# Mutating a minibinder against a Limnobacter DUF302 protein

The target was a DUF302 domain-containing protein from an unclassified Limnobacter.

Target sequence: MNASYIDEMVSKSLAGERSVYVGHVPDPECYVQSIRQSFLNKRIEPALRTVIIEPHIVRLVDLPTGTHMVYFVTEDDPLSVFYDPSSESFGAAWGPDEITGQYVDLGFRSDDVLAMAAA

Starting binder sequence: EETLKLKNGWELESAKLTQPSENLQLVKLNLKKDDLIVKAPTGIEKEDGKKKVVFAVVGPKTPDKRFTKEEVAKDVVEIVEENYLN

The predicted pose of the binder on its target:
């Protein structure tokens, strides 16, 4: 897996069908375009990083725990968008933690990168 | 937005609800107590027409030992269940 492939996947997702939720916005096309522009402003060269699936404080569901590596495609505090090659889809990470520097994988996945950017 | 007073001396400084997909919502809470700011993204999943909280992340943690992430997360889940699952 290389950065050029990840960039191609991002580009395909940007050109593809939207699944970002717009049901409560007055101008859905304007809303989606604002998310698109925000994503493009934050977009980085894909960067391999470790994320943790960990329900830090409340174990509300059977979330798998552990670390794995994903490719960040935006870098923002507190939420970054990443590409996960194991699911061939995009997710969102919370962080970095001000003390530990860790990123938490929120467990969301979507083929629509802008749905993750809207998180 | 005016702050809302919550149990255990927490105040809701801000909340932003987003919905990345049809079945997933994220409530991004900023909670305040004295000079502490705690950010708490909380996930809600819609399954079979019903919503439930599926995670709460509390961080970054401040160095105040009077509270644990678990204690804050429990309060956060209650806030979300009372205000954002309807």
């Amino acid at each position: 897996m290389n950065a050029s492939y990840i960039d191609e996947m991002v580009s395909k997702s940007l050109a593809g069908e939207r699944s970002v939720y717009v049901g409560h916005v007055p101008d859905p096309e304007c809303y989606v375009q604002s998310i698109r522009q925000s994503f493009l402003n934050k977009r980085i060269e894909p960067a391999l990083r470790t994320v943790i699936i960990e329900p830090h404080i409340v174990r509300l569901v059977d979330l798998p725990t552990g670390t794995h590596m994903v490719y960040f495609v935006t870098e923002d505090d507190p939420l970054s968008v990443f590409y996960d090659p194991s699911s061939e889809s995009f997710g969102a990470a919370w962080g970095p933690d001000e003390i530990t520097g860790q990123y938490v994988d929120l467990g969301f996945r979507s083929d629509d990168v802008l749905a993750m950017a809207a998180a | 937005e005016e702050t809302l007073k919550l149990k255990n001396g927490w105040e809701l400084e801000s909340a932003k609800l987003t919905q990345p997909s049809e079945n997933l919502q994220l409530v991004k809470l900023n909670l305040k107590k004295d000079d502490l700011i705690v950010k708490a993204p909380t996930g809600i999943e819609k399954e079979d027409g019903k919503k439930k909280v599926v995670f709460a992340v509390v961080g970054p943690k401040t160095p105040d030992k009077r509270f644990t992430k678990e204690e804050v997360a429990k309060d956060v889940v209650e806030i979300v269940e009372e205000n954002y699952l309807n």

All structures and binding effects described here were predicted by computer, and none was measured.

## 1. P41L and G59M

Binder Pro41 and Gly59 lay on strands 4 and 5, with unknown contacts because the starting design could not be placed reliably. With both mutated, the candidate ranked far better and became the template. Leu41 rested against target Trp94 and Leu106, while Met59 lay along target Trp94, Gly95, Asp97 and Val104. Together they probably supplied a greasy surface for this largely hydrophobic patch, and removing proline may also have steadied the strand.

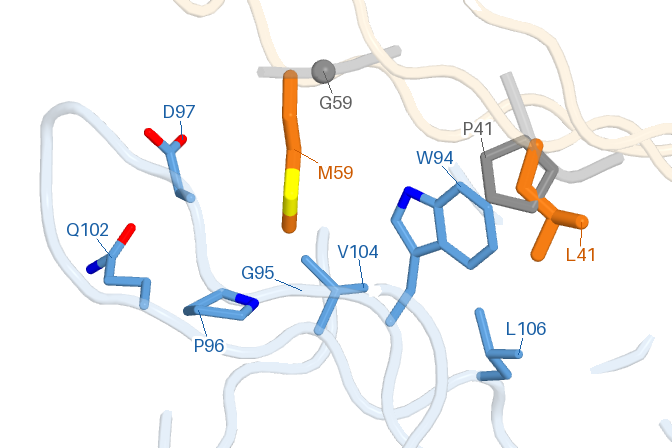
P41L and G59M near target Trp94, Val104 and Leu106, with old side chains gray, new ones orange and target residues blue. Dashes in these pictures mark polar contacts in a single prediction; the text follows the consensus of the predictions, so the two can differ.

## 2. P60T and E70T

Binder Pro60 only grazed target Asp97 and Ile99, and Glu70, on the helix, had no lasting contact. The modelled interface deteriorated sharply. Neither threonine gained a firm contact, while binder Thr18 lost target Ala119 and binder Lys39 lost its hydrogen bond to the backbone of target Pro96. Proline's rigidity may have mattered, but the two mutations cannot be separated.

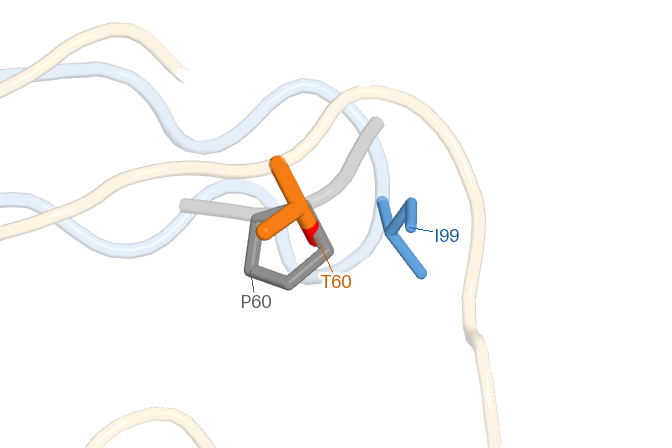
P60T beside target Ile99.

## 3. T18Y, E22L and E70Q

In the template, Thr18 on strand 2 touched target Ala119, loop residue Glu22 leaned on target Tyr21, and Glu70 made no steady contact. This candidate was much less likely to bind, by the model. It had no dependable position on the target. Tyrosine may have been too bulky beside Ala119, although any of the mutations could have contributed.

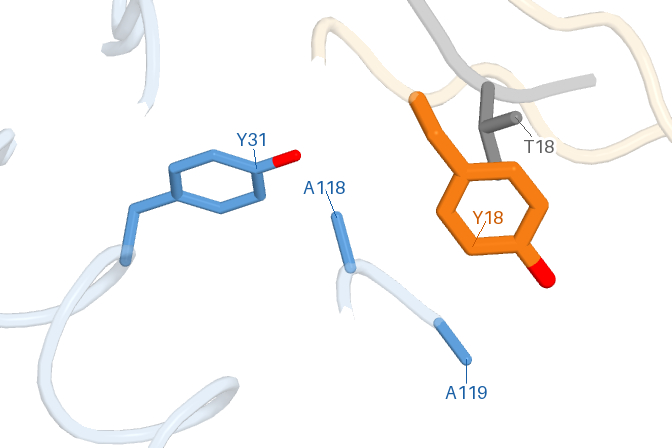
T18Y with target Tyr31, Ala118 and Ala119.

## 4. K39T and E70H

Binder Lys39, on strand 4, formed a salt bridge with target Asp77, touched Pro78 and Trp94, and hydrogen-bonded to the Pro96 backbone. Binder Glu70 had no regular partner. The pair was computed to be strongly unfavorable. Thr39 kept only Trp94, His70 found nothing, and binder residues 18, 19 and 22 lost contacts too. Threonine probably lacked the reach and charge to replace lysine, though His70 may share the blame.

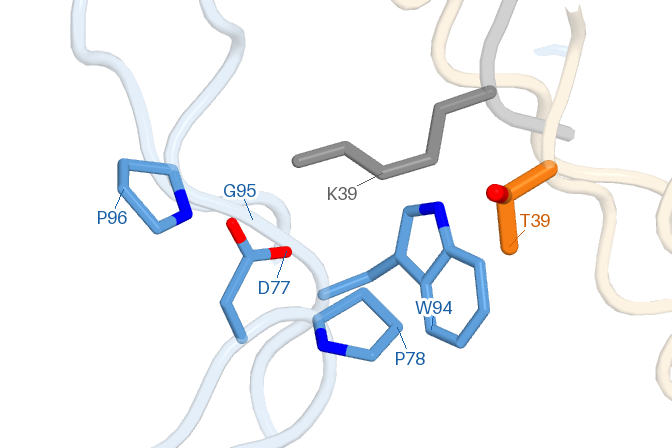
K39T with target Asp77, Pro78, Trp94 and Pro96.

## 5. G43F

Gly43, on the binder's strand 4, made no consistent contact with the target. Mutating it was expected to hurt. Phe43 did reach target Leu60, Leu106 and Phe108, but binder Phe55 lost Phe108, and the Thr18 contact and Lys39 hydrogen bond also disappeared. The added ring seemed to crowd its neighbors, gaining hydrophobic contact at the expense of the existing fit.

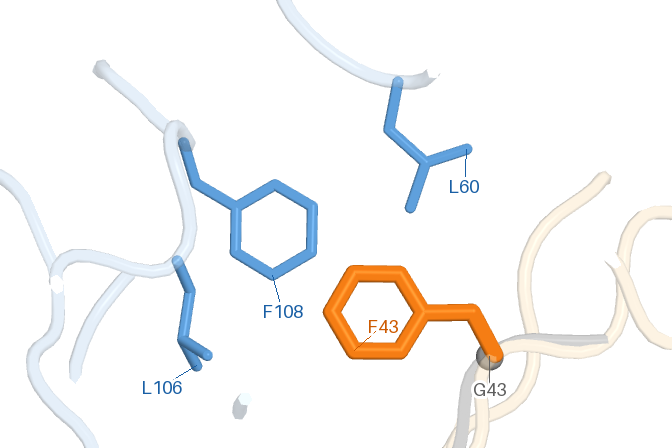
G43F among target Leu60, Leu106 and Phe108.

## 6. K28L

From strand 3, binder Lys28 lay against target Trp94 and donated a hydrogen bond to the backbone of Ala119. The candidate ranked worse. Leu28 retained Trp94 but could not make that bond, and binder Thr18, Lys39 and Met59 each lost an interaction. Leucine apparently gave up a polar anchor without reaching any new surface.

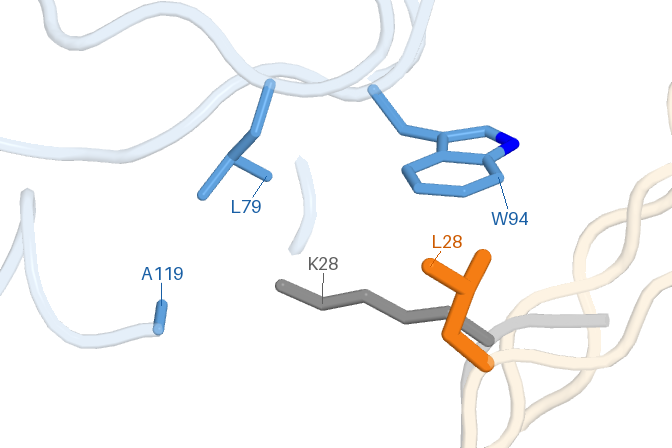
K28L with target Leu79, Trp94 and Ala119.

## 7. L26I and A40G

Binder Leu26, on strand 3, nestled against target Phe108 and Ala119, whereas Ala40, on strand 4, just brushed Trp94. Binding was predicted to become much less likely. Ile26 held neither of leucine's contacts, Gly40 remained marginal, and the hydrogen bond from binder Lys39 vanished. Isoleucine branches closer to the backbone, which may have spoiled the fit, and glycine may have loosened its strand.

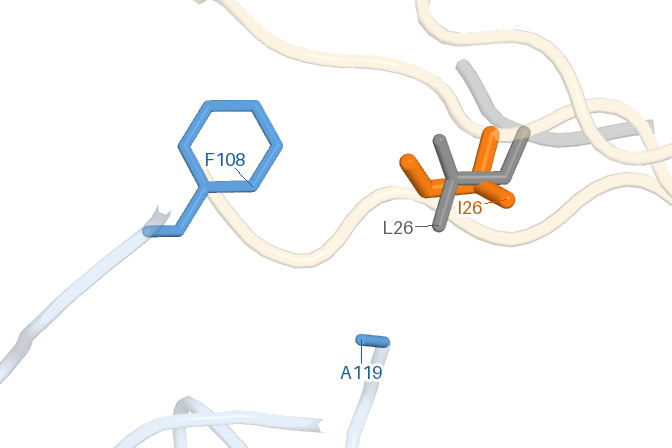
L26I near target Phe108 and Ala119.

## 8. L24V and L41K

The template's Leu24, on strand 3, touched target Phe108, and its Leu41 covered target Trp94 and Leu106. This combination ranked far worse. Val24 met Leu60 as well as Phe108, and Lys41 kept leucine's partners, but binder Thr18, Gln19 and Lys28 lost interactions. Placing a charge on a hydrophobic patch was a plausible cost, though the shorter valine could also have mattered.

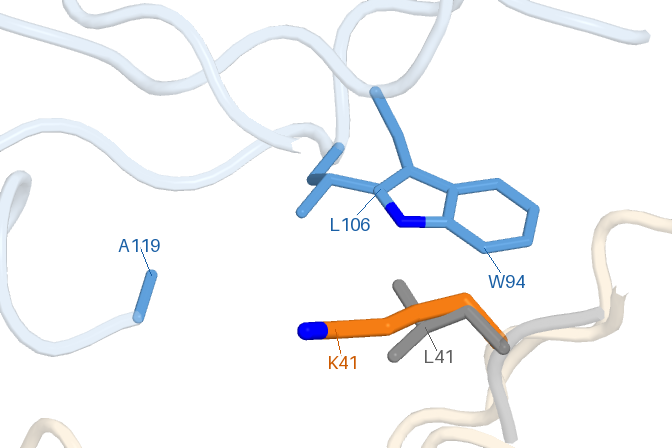
L41K with target Trp94, Leu106 and Ala119.

## 9. V57I, R66K and K74E

Binder Val57, on strand 5, contacted target Trp94 and Val104. Arg66 in a loop and Lys74 on the helix had no stable target partners. The modelled interface improved, making this candidate the template. Ile57 kept both contacts and added target His56, although binder Pro63 let go of target Ile99. Lys66 and Glu74 remained unengaged, so better filling by isoleucine was a likely explanation, but it was not tested alone.

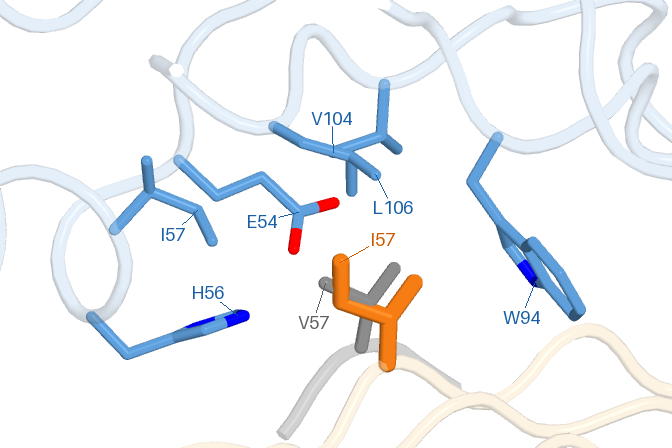
V57I with target His56, Trp94 and Val104.

## 10. F55L and K69Y

On strand 5, binder Phe55 sat against the target's helical Ile57 and Leu60, while binder Lys69 formed a salt bridge from its helix to target Asp97. These mutations were computed to be unfavorable. Both replacements made only glancing contacts, and binder Leu26 lost target Phe108. Binder Lys61 traded target Glu98 for bonds to Glu54 and Asp97, and binder Pro60 gained target Ile99, but these apparently could not offset the lost ring and charge.

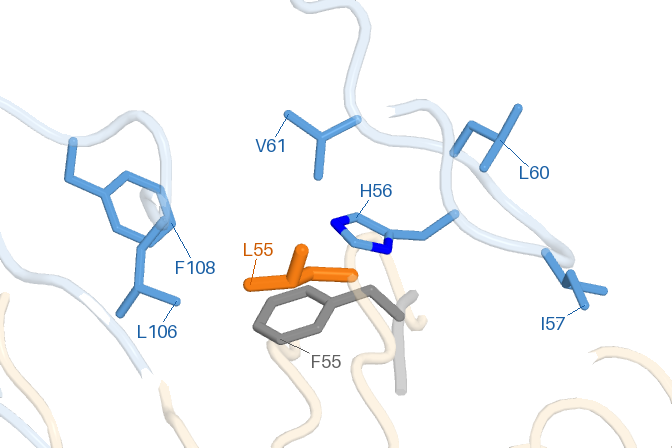
F55L with target His56, Ile57, Leu60 and Phe108.

## 11. S21P, E22A and L24Q

In the binder loop, Ser21 skimmed target Tyr21 and Glu22 rested on it, while nearby binder Leu24 met target Phe108. The candidate fell far down the ranking. No trustworthy complex emerged. Proline may have reshaped the loop, alanine offered less surface, and polar glutamine was probably a poor partner for Phe108.

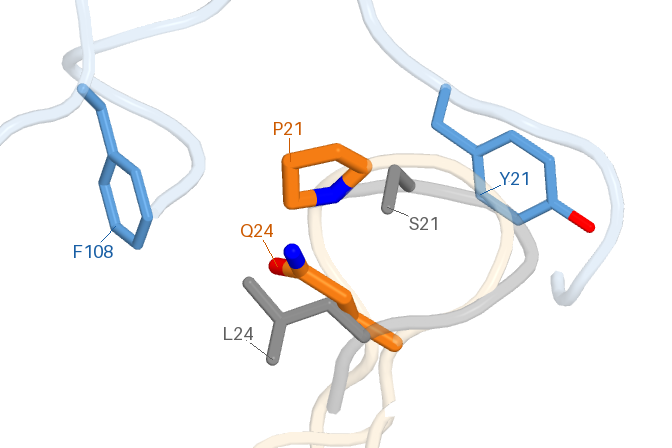
S21P and L24Q overlaid on the template's pose, with target Tyr21 and Phe108.

## 12. T18I and L24V

Binder Thr18 and Leu24 touched target Ala119 and Phe108, respectively. Changing both was expected to hurt greatly. The model could no longer settle on a binding position. Val24 had still allowed one in candidate 8, which cast some suspicion on the loss of threonine's hydroxyl, although the template had changed since then.

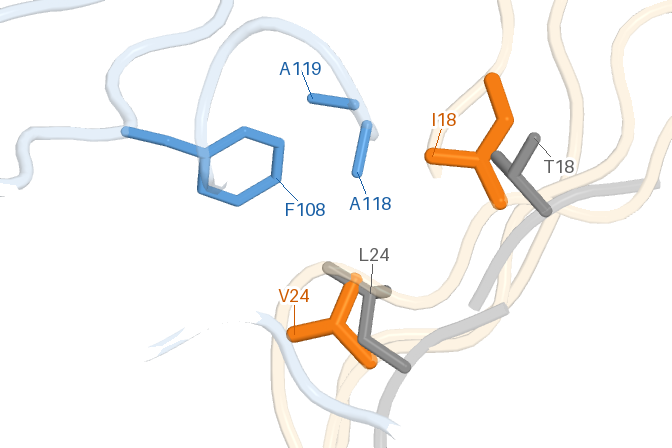
T18I and L24V with target Phe108, Ala118 and Ala119.

## 13. L26A, F55N and A56V

Binder Leu26 contacted target Phe108 and Ala119, and binder Phe55 contacted target Ile57 and Leu60. Next along strand 5, Ala56 hydrogen-bonded through its backbone to target His56. The modelled interface deteriorated severely. Ala26 hardly reached Ala119, and Asn55 exchanged hydrophobic contact for a hydrogen bond to the target Leu106 backbone. Val56 kept its bond and also leaned on His56, while other contacts were reshuffled. Removing two large hydrophobic side chains probably outweighed the gains.

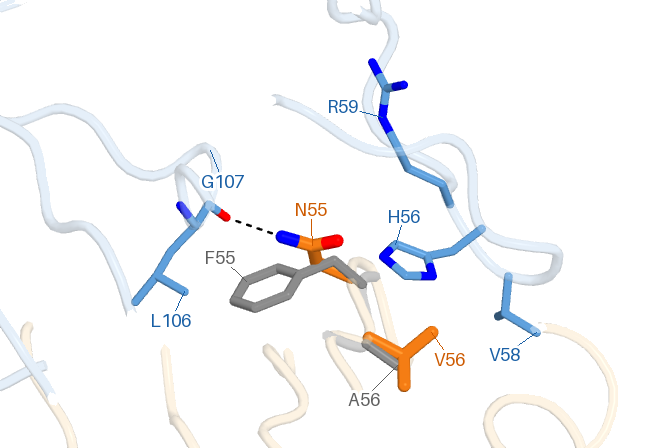
F55N and A56V with target His56, Arg59 and Leu106, the template overlaid on the candidate's pose.

## 14. L24F, I57F and M59Y

In the template, Leu24 met target Phe108, Ile57 met target His56, Trp94 and Val104, and Met59 ran from target Trp94 across Gly95, Asp97 and Val104. With aromatics at all three sites, the candidate ranked far worse. Phe24 kept its partner, but Phe57 left Trp94 while gaining target Glu54 and Leu106, and Tyr59 lost Gly95 and Val104. Binder Lys39's hydrogen bond also broke. The rigid rings may have been too large to fit together.

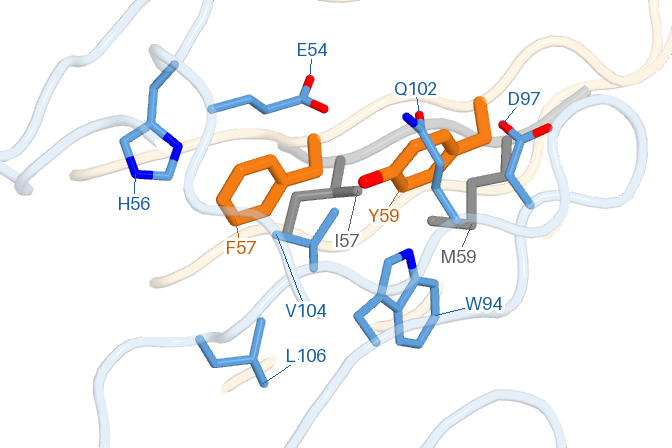
M59Y and I57F with target His56, Trp94, Asp97 and Val104.

## 15. M59F

This mutation changed only binder Met59, which spanned target Trp94, Gly95, Asp97 and Val104. By the model, the candidate was less likely to bind. The binder shifted, with Phe59 touching target Asp97 and Ile99 and forming backbone hydrogen bonds with Asp97 and Glu98. Binder Pro20 gained contacts, but binder Ile57 lost Trp94 and Val104, and Lys39 lost its hydrogen bond. Methionine's slim, flexible chain seemingly fitted where a ring could not.

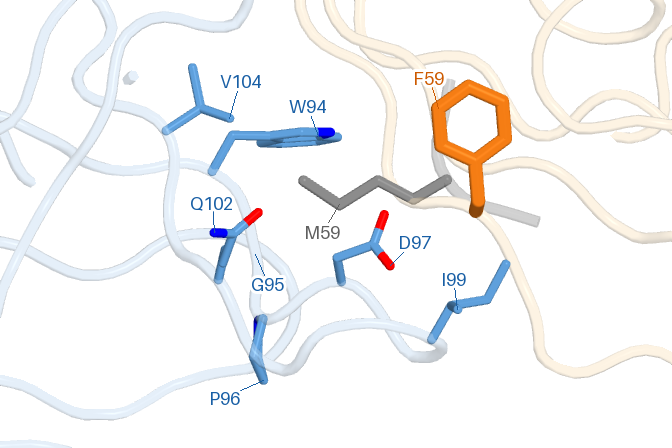
M59F with target Trp94, Asp97, Ile99 and Val104.

## 16. K28F

Binder Lys28 still touched target Trp94 and hydrogen-bonded to the Ala119 backbone. Its replacement was computed to be favorable and was carried into the template. Phe28 contacted target Pro78 and Leu79 as well as Trp94. Elsewhere, binder Lys16 reached Pro78, Pro20 reached Ala119, and Thr18 now supplied a hydrogen bond to the Ala119 backbone. Binder Leu26 and Ile57 each shed a contact, and Lys39 lost its salt bridge. Unlike leucine, the broad ring apparently covered enough new hydrophobic surface to repay the loss of lysine.

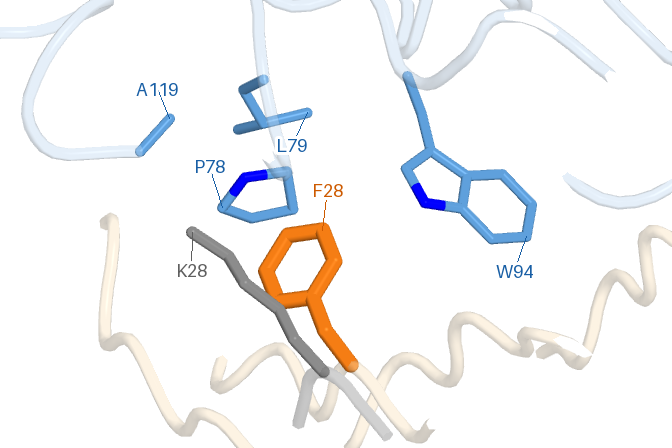
K28F with target Pro78, Leu79, Trp94 and Ala119.

## 17. P20E and A40V

Binder loop residue Pro20 lay against target Phe108 and Ala119, and binder Ala40 made only slight contact with target Trp94. The pair was expected to hurt badly. The candidate could not be placed with any certainty. Glutamate may have loosened the loop and brought charge to a nonpolar spot, but valine's part remained unknown.

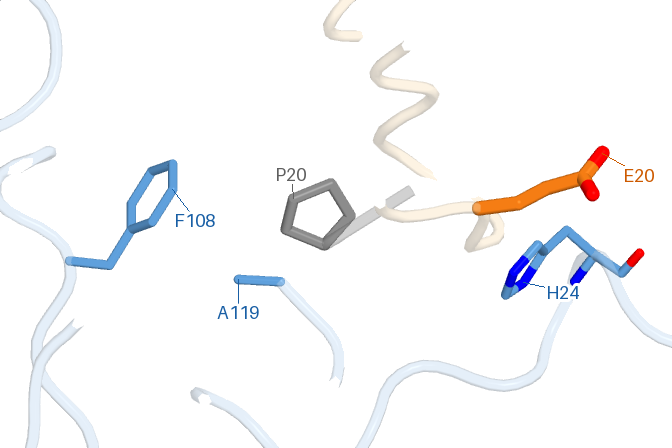
P20E overlaid on the template's pose, with target His24, Phe108 and Ala119.

## 18. K39R, L41H and E45N

Along the binder's strand 4, Lys39 engaged target Trp94 and the Pro96 backbone, Leu41 met Trp94 and Leu106, and Glu45 grazed Arg59 and Leu60. This candidate ranked much worse than the template. Its position on the target was unresolved. Polar histidine on the hydrophobic patch was one suspect, echoing the earlier lysine at position 41, though neither was tested alone.

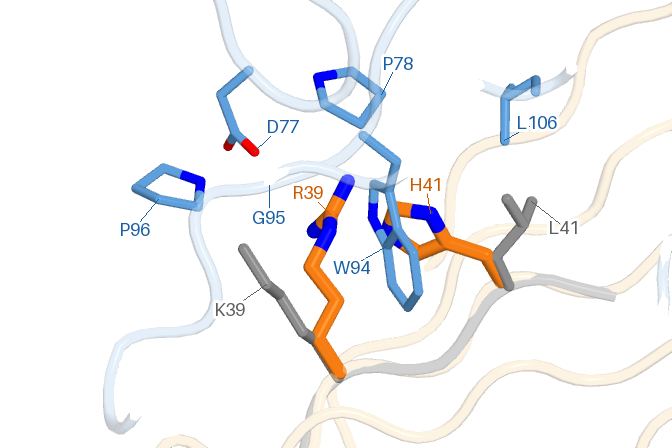
K39R and L41H overlaid on the template's pose, with target Trp94, Pro96 and Leu106.

## 19. V27I, K39R and M59R

Binder Val27, on strand 3, had no persistent target contact, whereas Lys39 held target Trp94 and Pro96, and Met59 held Trp94, Gly95, Asp97 and Val104. The modelled interface deteriorated. Ile27 stayed unengaged, Arg39 turned to a salt bridge with target Glu98, and Arg59 formed one with Asp97, keeping Trp94 but losing Gly95 and Val104. Salt bridges near solvent often contribute little, and these apparently did not replace the original fit.

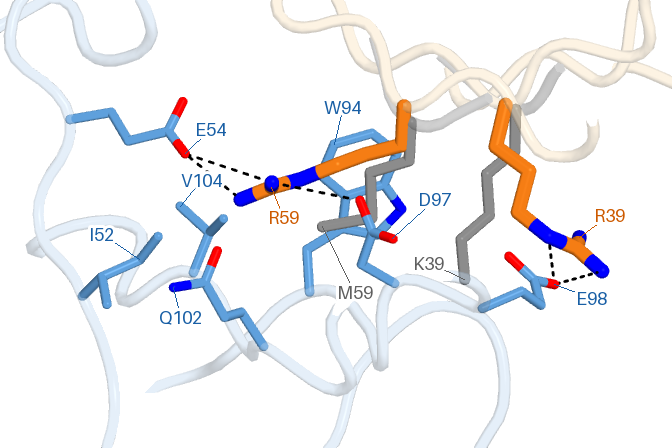
M59R and K39R with target Trp94, Asp97, Glu98 and Val104.

## What the predictions favor

Candidate 16 was the best overall, ranking far above the start with a confidently predicted interface. It carried K28F, P41L, V57I, G59M, R66K and K74E.

Final binder sequence: EETLKLKNGWELESAKLTQPSENLQLVFLNLKKDDLIVKALTGIEKEDGKKKVVFAIVMPKTPDKKFTKEEVAEDVVEIVEENYLN

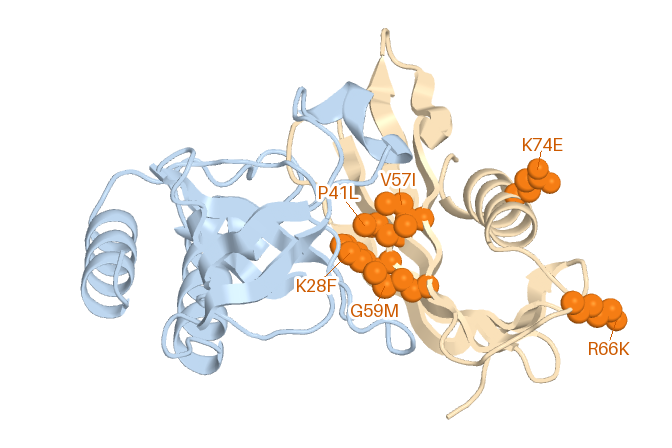
The final complex, with the target pale blue, the binder pale orange and side chains that differ from the start as orange spheres.

The predictions favored a hydrophobic strand face centered on target Trp94, which was contacted by binder Phe28, Lys39, Leu41, Ile57 and Met59. Shape mattered: a broad ring suited position 28, aliphatic chains suited 41 and 57, and flexible methionine suited 59. Around this core, binder Pro20, Leu24 and Leu26 covered target Phe108, while binder Val54 and Phe55 met the target helix at Leu60.

The favored polar anchors were binder Thr18 and Lys39, bonding to the target backbone at Ala119 and Pro96, and binder Lys69, pairing with target Asp97. Binder Gln19 and Glu22 extended the interface to target Tyr21. Many of these preferences were inferred from combined mutations and remain tentative.

Single mutations argued against phenylalanine at binder positions 43 and 59 and leucine at 28. Combined ones suggested avoiding polar residues at 20, 24 and 41, smaller side chains at 26 and 55, and new salt bridges that displace close hydrophobic contact.